Nanobody design against a (2Fe-2S)-binding protein

How does a binder grip a surface made mostly of loops, where sulfur-containing and other nonpolar side chains lie among exposed backbone groups and acidic residues? That was the problem posed by a (2Fe-2S)-binding protein from a Gracilibacteria bacterium. Every structure and binding outcome here was predicted computationally, and none was measured in an assay.

The target sequence: MTQLRIENNKGELIKEVPIDVGRVLLSQLESHDIEIPNACRTGMCAACMCKIVSGSEHVIKNLRGEPAFPLGEDEVMTCIAGVKETDETIVLQTLYE

The starting nanobody, 119 residues long: QVKLEESGGGLVQAGRSLRLSCAASEHHDGLRLDGWFRQAPGKERESVAVILWKIDRISYADSVKGRFTISRDNAKKTLYLQMNSLKPEDTAVYYCAAIFIGRRATVSWGQGTQVTVSS

Here is the predicted structure of the unmutated complex.
């Protein structure tokens, strides 16, 4: 089963959850009781930002909107981003804890 | 909840500068994002500049890069936006925001300050 792996900002595992290609990352994580900081939920702020540790080629950074400012290659706003169908685990780290 | 008060707006000619200030009622240690946002008539509010203090990252909207500079004075608990080379399209109400990131993100907004740039 393809997994979305969430780590804290020190690289420690928080949780692995099944990938859901139809939902933005923030919503998927919230449905599994993983709290990611958020405020605007529209790509305007950066509260929901995470670092992509691996699997960045399978991340859709603009599934439900456009980031209000440029992102680094390993950055994603979980409130507007999603994932493609893949057989590889995608690993994200929180930026804030 | 932090209280925010913007100042420094006004009417200026294109090509001139303004410096906006955002005074905060208190300083909070911990994870924090501060930013300036703006809303022009008939448009949605947009990000102008944000500071992510934990990772020492400053990001600007493409439309203001090279012209605007965000900064903070921790001793005065004040966030600044230096706006140089102003253009008529910068006309908007400017809001500051403090996004306190703990277990949940909470947002404090200021009341806004009008910036009008005439040609």
């Amino acid at each position: 089963m393809t997994q979305l792996r969430i780590e804290n900002n020190k690289g420690e595992l928080i949780k692995e959850v099944p990938i859901d290609v139809g939902r933005v990352l923030l919503s998927q994580l919230e449905s599994h009781d993983i709290e990611i900081p958020n405020a605007c939920r529209t790509g305007m702020c950066a509260a929901c930002m995470c670092k992509i540790v691996s699997g960045s080629e399978h991340v859709i950074k603009n599934l439900r909107g456009e980031p209000a400012f440029p992102l680094g290659e390993d950055e994603v706003m979980t409130c507007i981003a999603g994932v493609k169908e893949t057989d590889e685990t995608i690993v994200l780290q929180t930026l804030y804890e | 909840q932090v209280k925010l008060e913007e100042s420094g707006g006004g009417l200026v000619q294109a090509g001139r500068s303004l410096r906006l200030s955002c005074a905060a009622s208190e300083h909070h240690d911990g994870l924090r994002l501060d930013g300036w946002f703006r809303q022009a008539p008939g448009k949605e509010r947009e990000s102008v500049a944000v500071i992510l203090w934990k990772i020492d990252r400053i990001s600007y909207a493409d439309s203001v890069k090279g012209r605007f500079t965000i900064s903070r004075d921790n001793a005065k608990k004040t966030l600044y936006l230096q706006m140089n080379s102003l253009k008529p399209e910068d006309t908007a109400v400017y809001y500051c925001a403090a996004i306190f990131i703990g277990r949940r993100a909470t947002v404090s907004w200021g009341q806004g300050t009008q910036v009008t740039v005439s040609s």

Residues were numbered sequentially along each chain, not by an antibody scheme. Mutations were always in the binder, and each design was made from, and compared with, the best one so far, called the parent sequence.

Design 1. We begin with I101T/A105V, both in CDR3. The starting nanobody had no reliable modelled pose, so neither old residue had contacts to describe. According to the structural model, the pair left binding about the same. The variant also lacked a credible pose, and the parent sequence stayed.

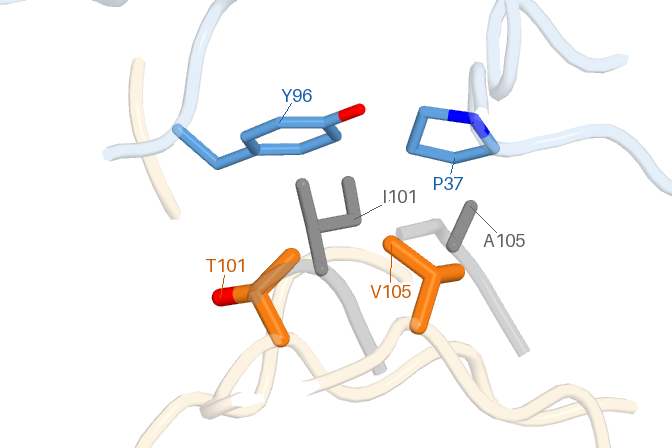
I101T/A105V near target P37 and Y96, with the old binder laid onto the new pose, old side chains gray, new ones orange and target residues blue. Here and below, any dashes link polar atoms that lie close in one sampled model; the description keeps to bonds found in a majority of the models.

Design 2. Next came L52N in CDR2, where the leucine likewise had no assignable partner. Benchmarked against the parent sequence, this variant ranked far higher for predicted binding. A defined pose appeared, with N52 hydrogen-bonding to the backbone of target C45 and to target Y96. An amide can satisfy polar groups that leucine would merely cover, which probably fixed the binder's position. L52N was carried forward.

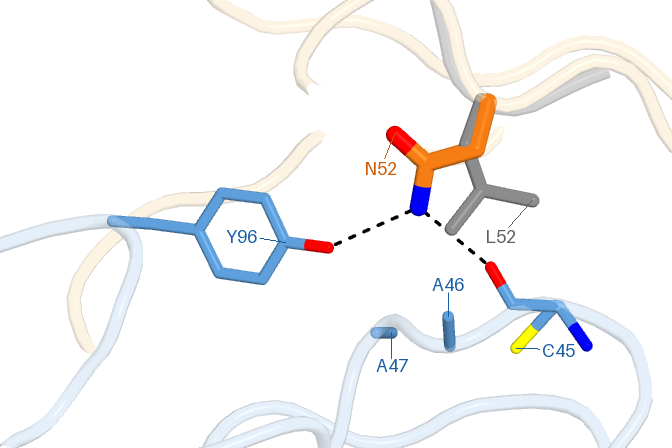
L52N with target C45, A46, A47 and Y96, the old binder laid onto the new pose.

Design 3. I55K/I101Y replaced two isoleucines: I55 in CDR2 had rested on target M49, and I101 on target P37, A47 and Y96. The variant was predicted to bind far more loosely. No dependable pose remained. A charge against methionine or a bulky ring in a snug spot could each explain that, and both mutations were dropped.

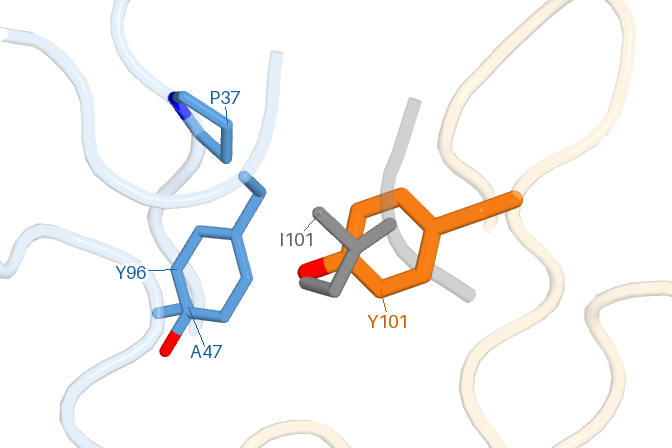
I101Y laid onto the earlier pose, beside target P37, A47 and Y96.

Design 4. In H28P/G102E/R103K, CDR1's H28 had lacked a steady partner, while in CDR3 G102 had grazed target P37 and E97, and R103 had formed a salt bridge with target E35. Expected affinity fell sharply. P28 and E102 made no steady contact, and K103 only brushed target Y96 and E97. Binder L31, N52 and K54 lost their interactions with target Y96, although binder F37 reached target A39. Losing the salt bridge while adding an acid near target glutamates may have unsettled the interface. The parent sequence was retained.

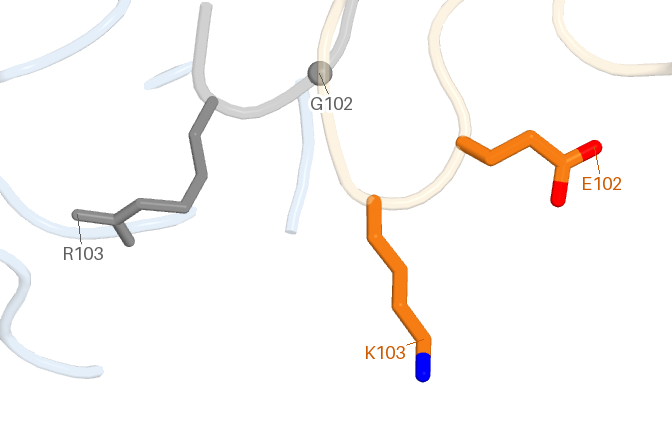
G102E/R103K, with the old binder laid onto the new pose and no target residue close enough to draw.

Design 5. G30R/L31N changed CDR1, where G30 had held no steady contact and L31 had leaned on target Y96. The computed result was tighter binding. Yet neither new residue touched the target consistently, and binder A105 lost its packing against target P37 and N38. The contacts did not explain the gain. Both mutations entered the parent sequence.

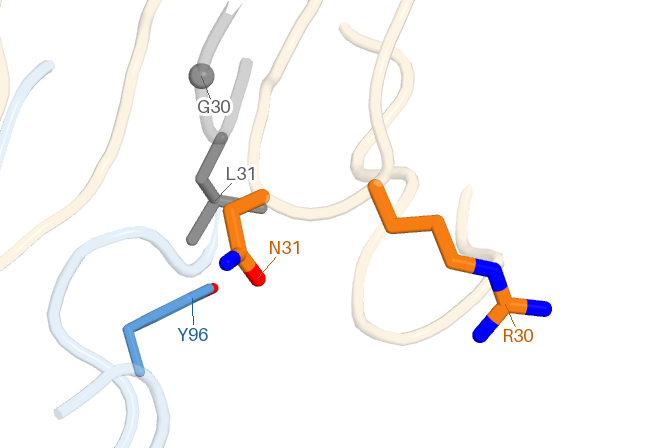
G30R/L31N shown with target Y96.

Design 6. Then came N52M/K54R/G102D. N52 had made its two hydrogen bonds, K54 in CDR2 had lain against target L95 and Y96, and G102 had skimmed target P37, Y96 and E97. Relative to the parent sequence, the modelled interaction became far weaker. M52 settled on target M49, R54 hydrogen-bonded to target L95's backbone while still touching Y96, and D102 found no steady partner. The pose shifted, taking binder L33 and V50 off target C45 and binder I55 off target M49. Methionine cannot reproduce the amide's bonds, a plausible cause among three mutations, none of them kept.

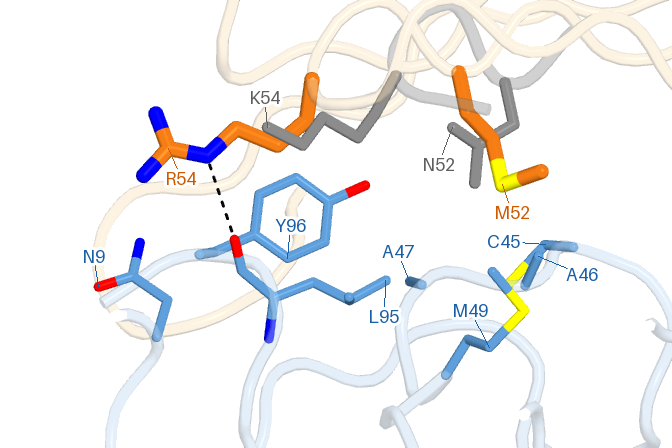
N52M/K54R among target C45, M49, L95 and Y96.

Design 7. With I55W/R103Y/A105V, the old contacts were I55 on target M49 and F69, R103's salt bridge to target E35, and A105's light touch on target P37 and N38. According to the structural model, binding decreased greatly. The binder no longer had a reliable pose. Tryptophan may have been too large, and tyrosine could not pair charges with glutamate, but these effects were not separable. The parent sequence stood.

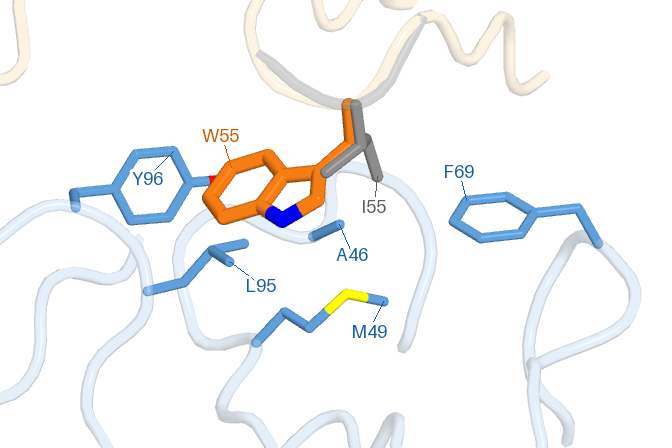
I55W laid onto the earlier pose, near target M49, F69, L95 and Y96.

Design 8. K54A/G102E altered the lysine lying on target L95 and Y96 and the glycine skimming target P37, Y96 and E97. Against the parent sequence, it ranked lower for predicted binding. A54 kept only target Y96, E102 barely reached target P37, and binder R57 lost its salt bridge to target E75. Reduced packing, or an acid poorly suited to this acidic neighbourhood, could have been responsible. Neither mutation was retained.

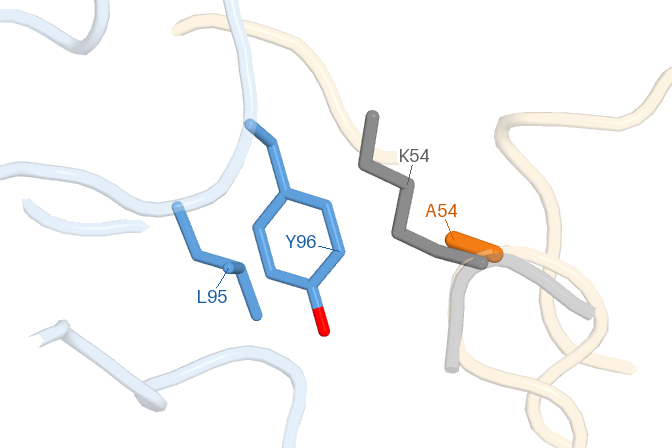
K54A beside target L95 and Y96.

Design 9. N52L/V107Y put leucine back in place of the asparagine bonded to target C45 and Y96, and enlarged a CDR3 valine with no steady contact. This variant was modelled as binding far more loosely. L52 lay on target A46 and Y107 on target A39. The pose slid much as in design 6, giving up packing on target C45 and M49 as binder F37 and S47 met target M44. That repetition pointed to the missing amide, and the parent sequence was unchanged.

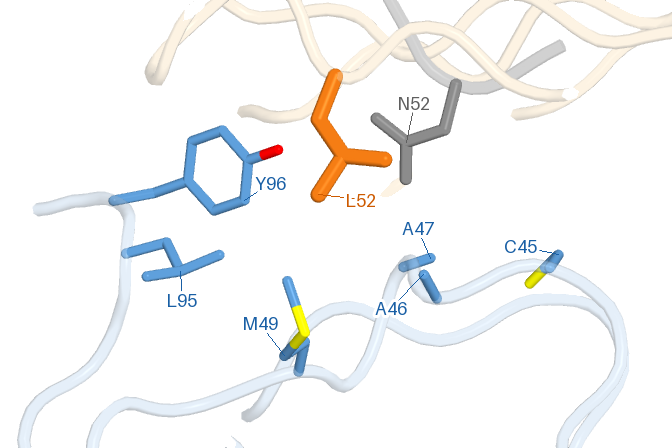
N52L with target C45, A46, M49 and Y96.

Design 10. In R57K/R103H/A105V, CDR2's R57 had both packed against target F69 and paired with target E75. R103 had paired with target E35, and A105 had grazed target P37 and N38. Expected affinity decreased steeply. K57 kept the F69 contact, H103 only brushed target E35 and E97, and V105 packed against target P37, but both salt bridges were gone. Lysine is shorter than arginine and histidine mostly uncharged, which probably mattered. The variant was set aside.

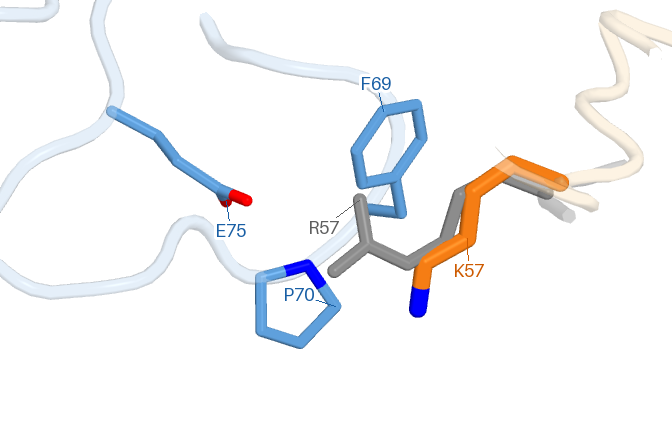
R57K with target F69, P70 and E75.

Design 11. I101Q/R103Y replaced the isoleucine nestled against target P37, A47 and Y96, and the arginine paired with target E35. The calculation gave weaker binding. Neither new residue held a steady contact, and the bonds from binder N52 to target Y96 and binder R57 to target E75 disappeared. Binder R32, L33 and F37 gained packing, apparently too little to compensate. Glutamine probably suited that nonpolar patch poorly, though it was not tested alone. The parent sequence remained.

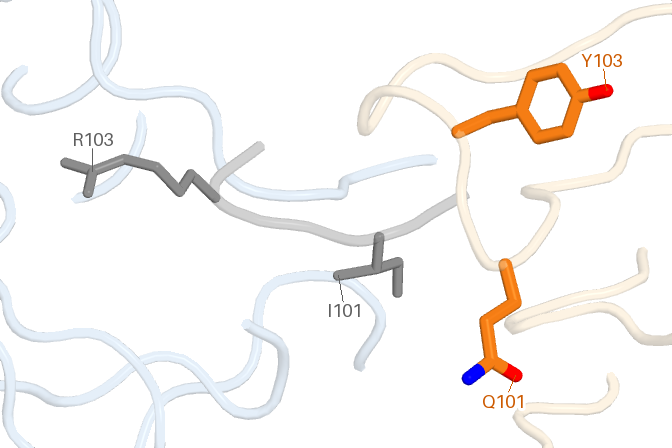
I101Q/R103Y, with the old binder laid onto the new pose and no target residue near enough to draw.

Design 12. L33I/V50F/R104Y touched all three CDRs. L33 had sat on target C45, V50 on target M44 and C45, and R104 had just reached target P37. The predicted interaction became stronger. I33 added target A47, F50 added target C40, and Y104 lightly touched target E35 and P37. Binder S59 and A61 also gained packing, on target F69 and M44 respectively. A broad aromatic ring suits polarizable, sulfur-containing side chains, so F50 was a plausible contributor. All three mutations were carried forward.

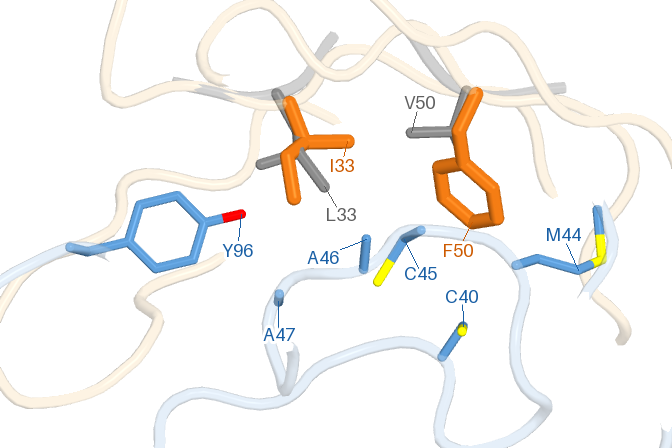
L33I/V50F with target C40, M44, C45 and A47.

Design 13. K54V stood alone, replacing a lysine that now packed only against target Y96. According to the structural model, binding was essentially unaffected. Valine kept that contact, suggesting that the position supplied hydrocarbon surface and did not need its charge. The parent sequence kept K54.

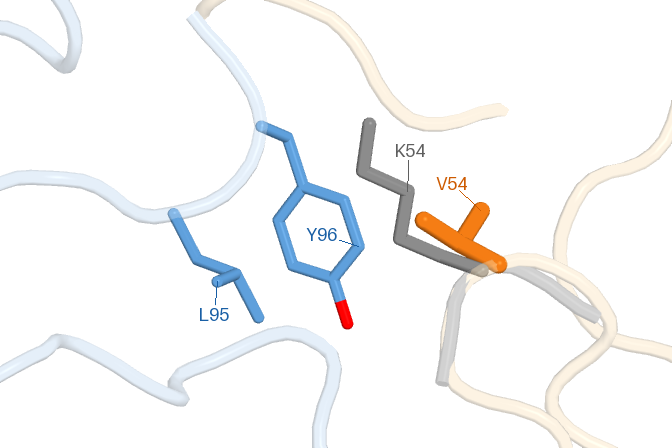
K54V next to target L95 and Y96.

Design 14. N52I/R103G replaced the asparagine bonded to target C45 and Y96, and an arginine that now made a backbone hydrogen bond with target E97. The variant ranked far lower for predicted binding. I52 packed against target A46 and M49, while G103 only skimmed target E35, I36 and P37. The pose shifted, pulling binder I33 off target C45 and binder F50 off target C40 and M44. A nonpolar residue at 52 had again accompanied a displaced binder, although R103G may have contributed. Both mutations were discarded.

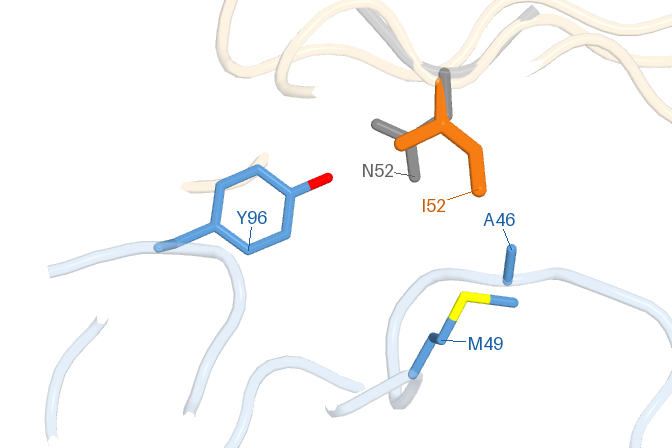
N52I with target A46, M49 and Y96, the old binder laid onto the new pose.

Design 15. Y104V exchanged a tyrosine that had only grazed target E35 and P37. Expected affinity stayed about where it was. V104 packed against target E35, so this peripheral position seemed not to need a ring. Y104 stayed in the parent sequence.

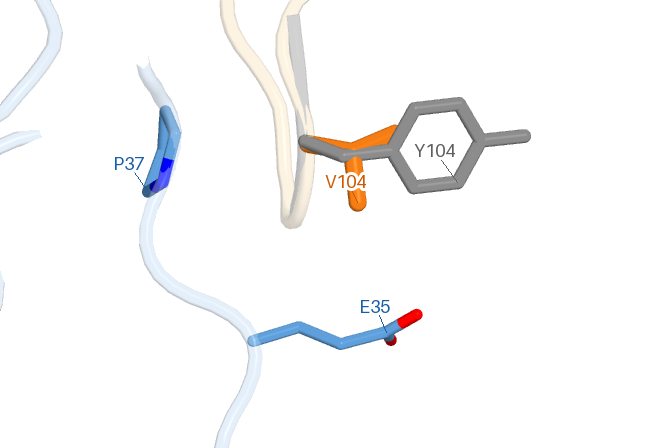
Y104V beside target E35 and P37.

Design 16. I33L restored leucine where isoleucine had packed against target C45 and A47. Computed binding was practically unaltered. Leucine touched the same two residues, and I33 was kept. Together with design 15, this suggested V50F as the main source of design 12's gain, though removing R104 might also have helped.

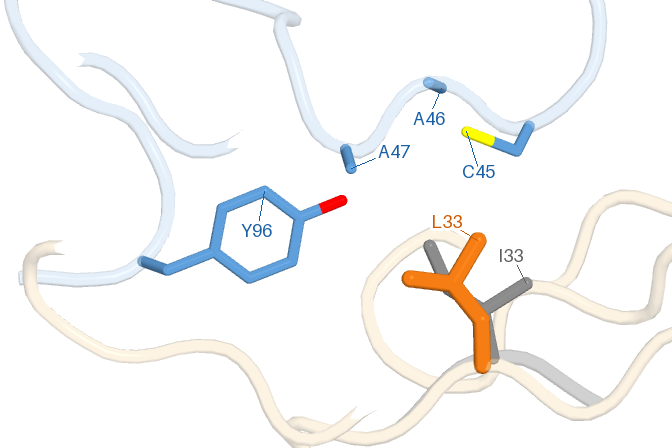
I33L with target C45, A46, A47 and Y96.

The best overall was design 12, carrying G30R/L31N/L33I/V50F/L52N/R104Y. It had a confidently modelled interface and was predicted to bind far better than the starting nanobody.

Its sequence: QVKLEESGGGLVQAGRSLRLSCAASEHHDRNRIDGWFRQAPGKERESVAFINWKIDRISYADSVKGRFTISRDNAKKTLYLQMNSLKPEDTAVYYCAAIFIGRYATVSWGQGTQVTVSS

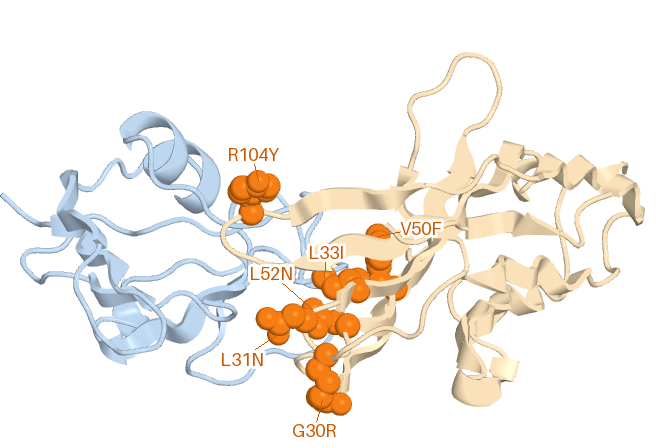
The final complex, with the target pale blue, the binder pale orange and side chains differing from the start as orange spheres.

So what did this target want? Above all, the predictions favored asparagine at binder position 52, bonding to target Y96 and the backbone of C45. Around it they favored nonpolar packing: phenylalanine at 50 over target C40, M44 and C45, isoleucine or leucine at 33 on target C45 and A47, isoleucine at 55 on target M49 and F69, and isoleucine at 101 on target P37, A47 and Y96. Binder S47, S59 and A61 covered target M44, and binder I99 met target A39.

Toward the acidic edges, the predictions favored keeping binder R57, paired with target E75, and binder R103, near target E35 and E97. Binder positions 54 and 104 tolerated valine. On evidence mostly from combined mutations, the things to avoid were nonpolar residues at 52, charged or bulky ones at 55, glutamine or tyrosine at 101, acids at 102, and the loss of either of those arginines.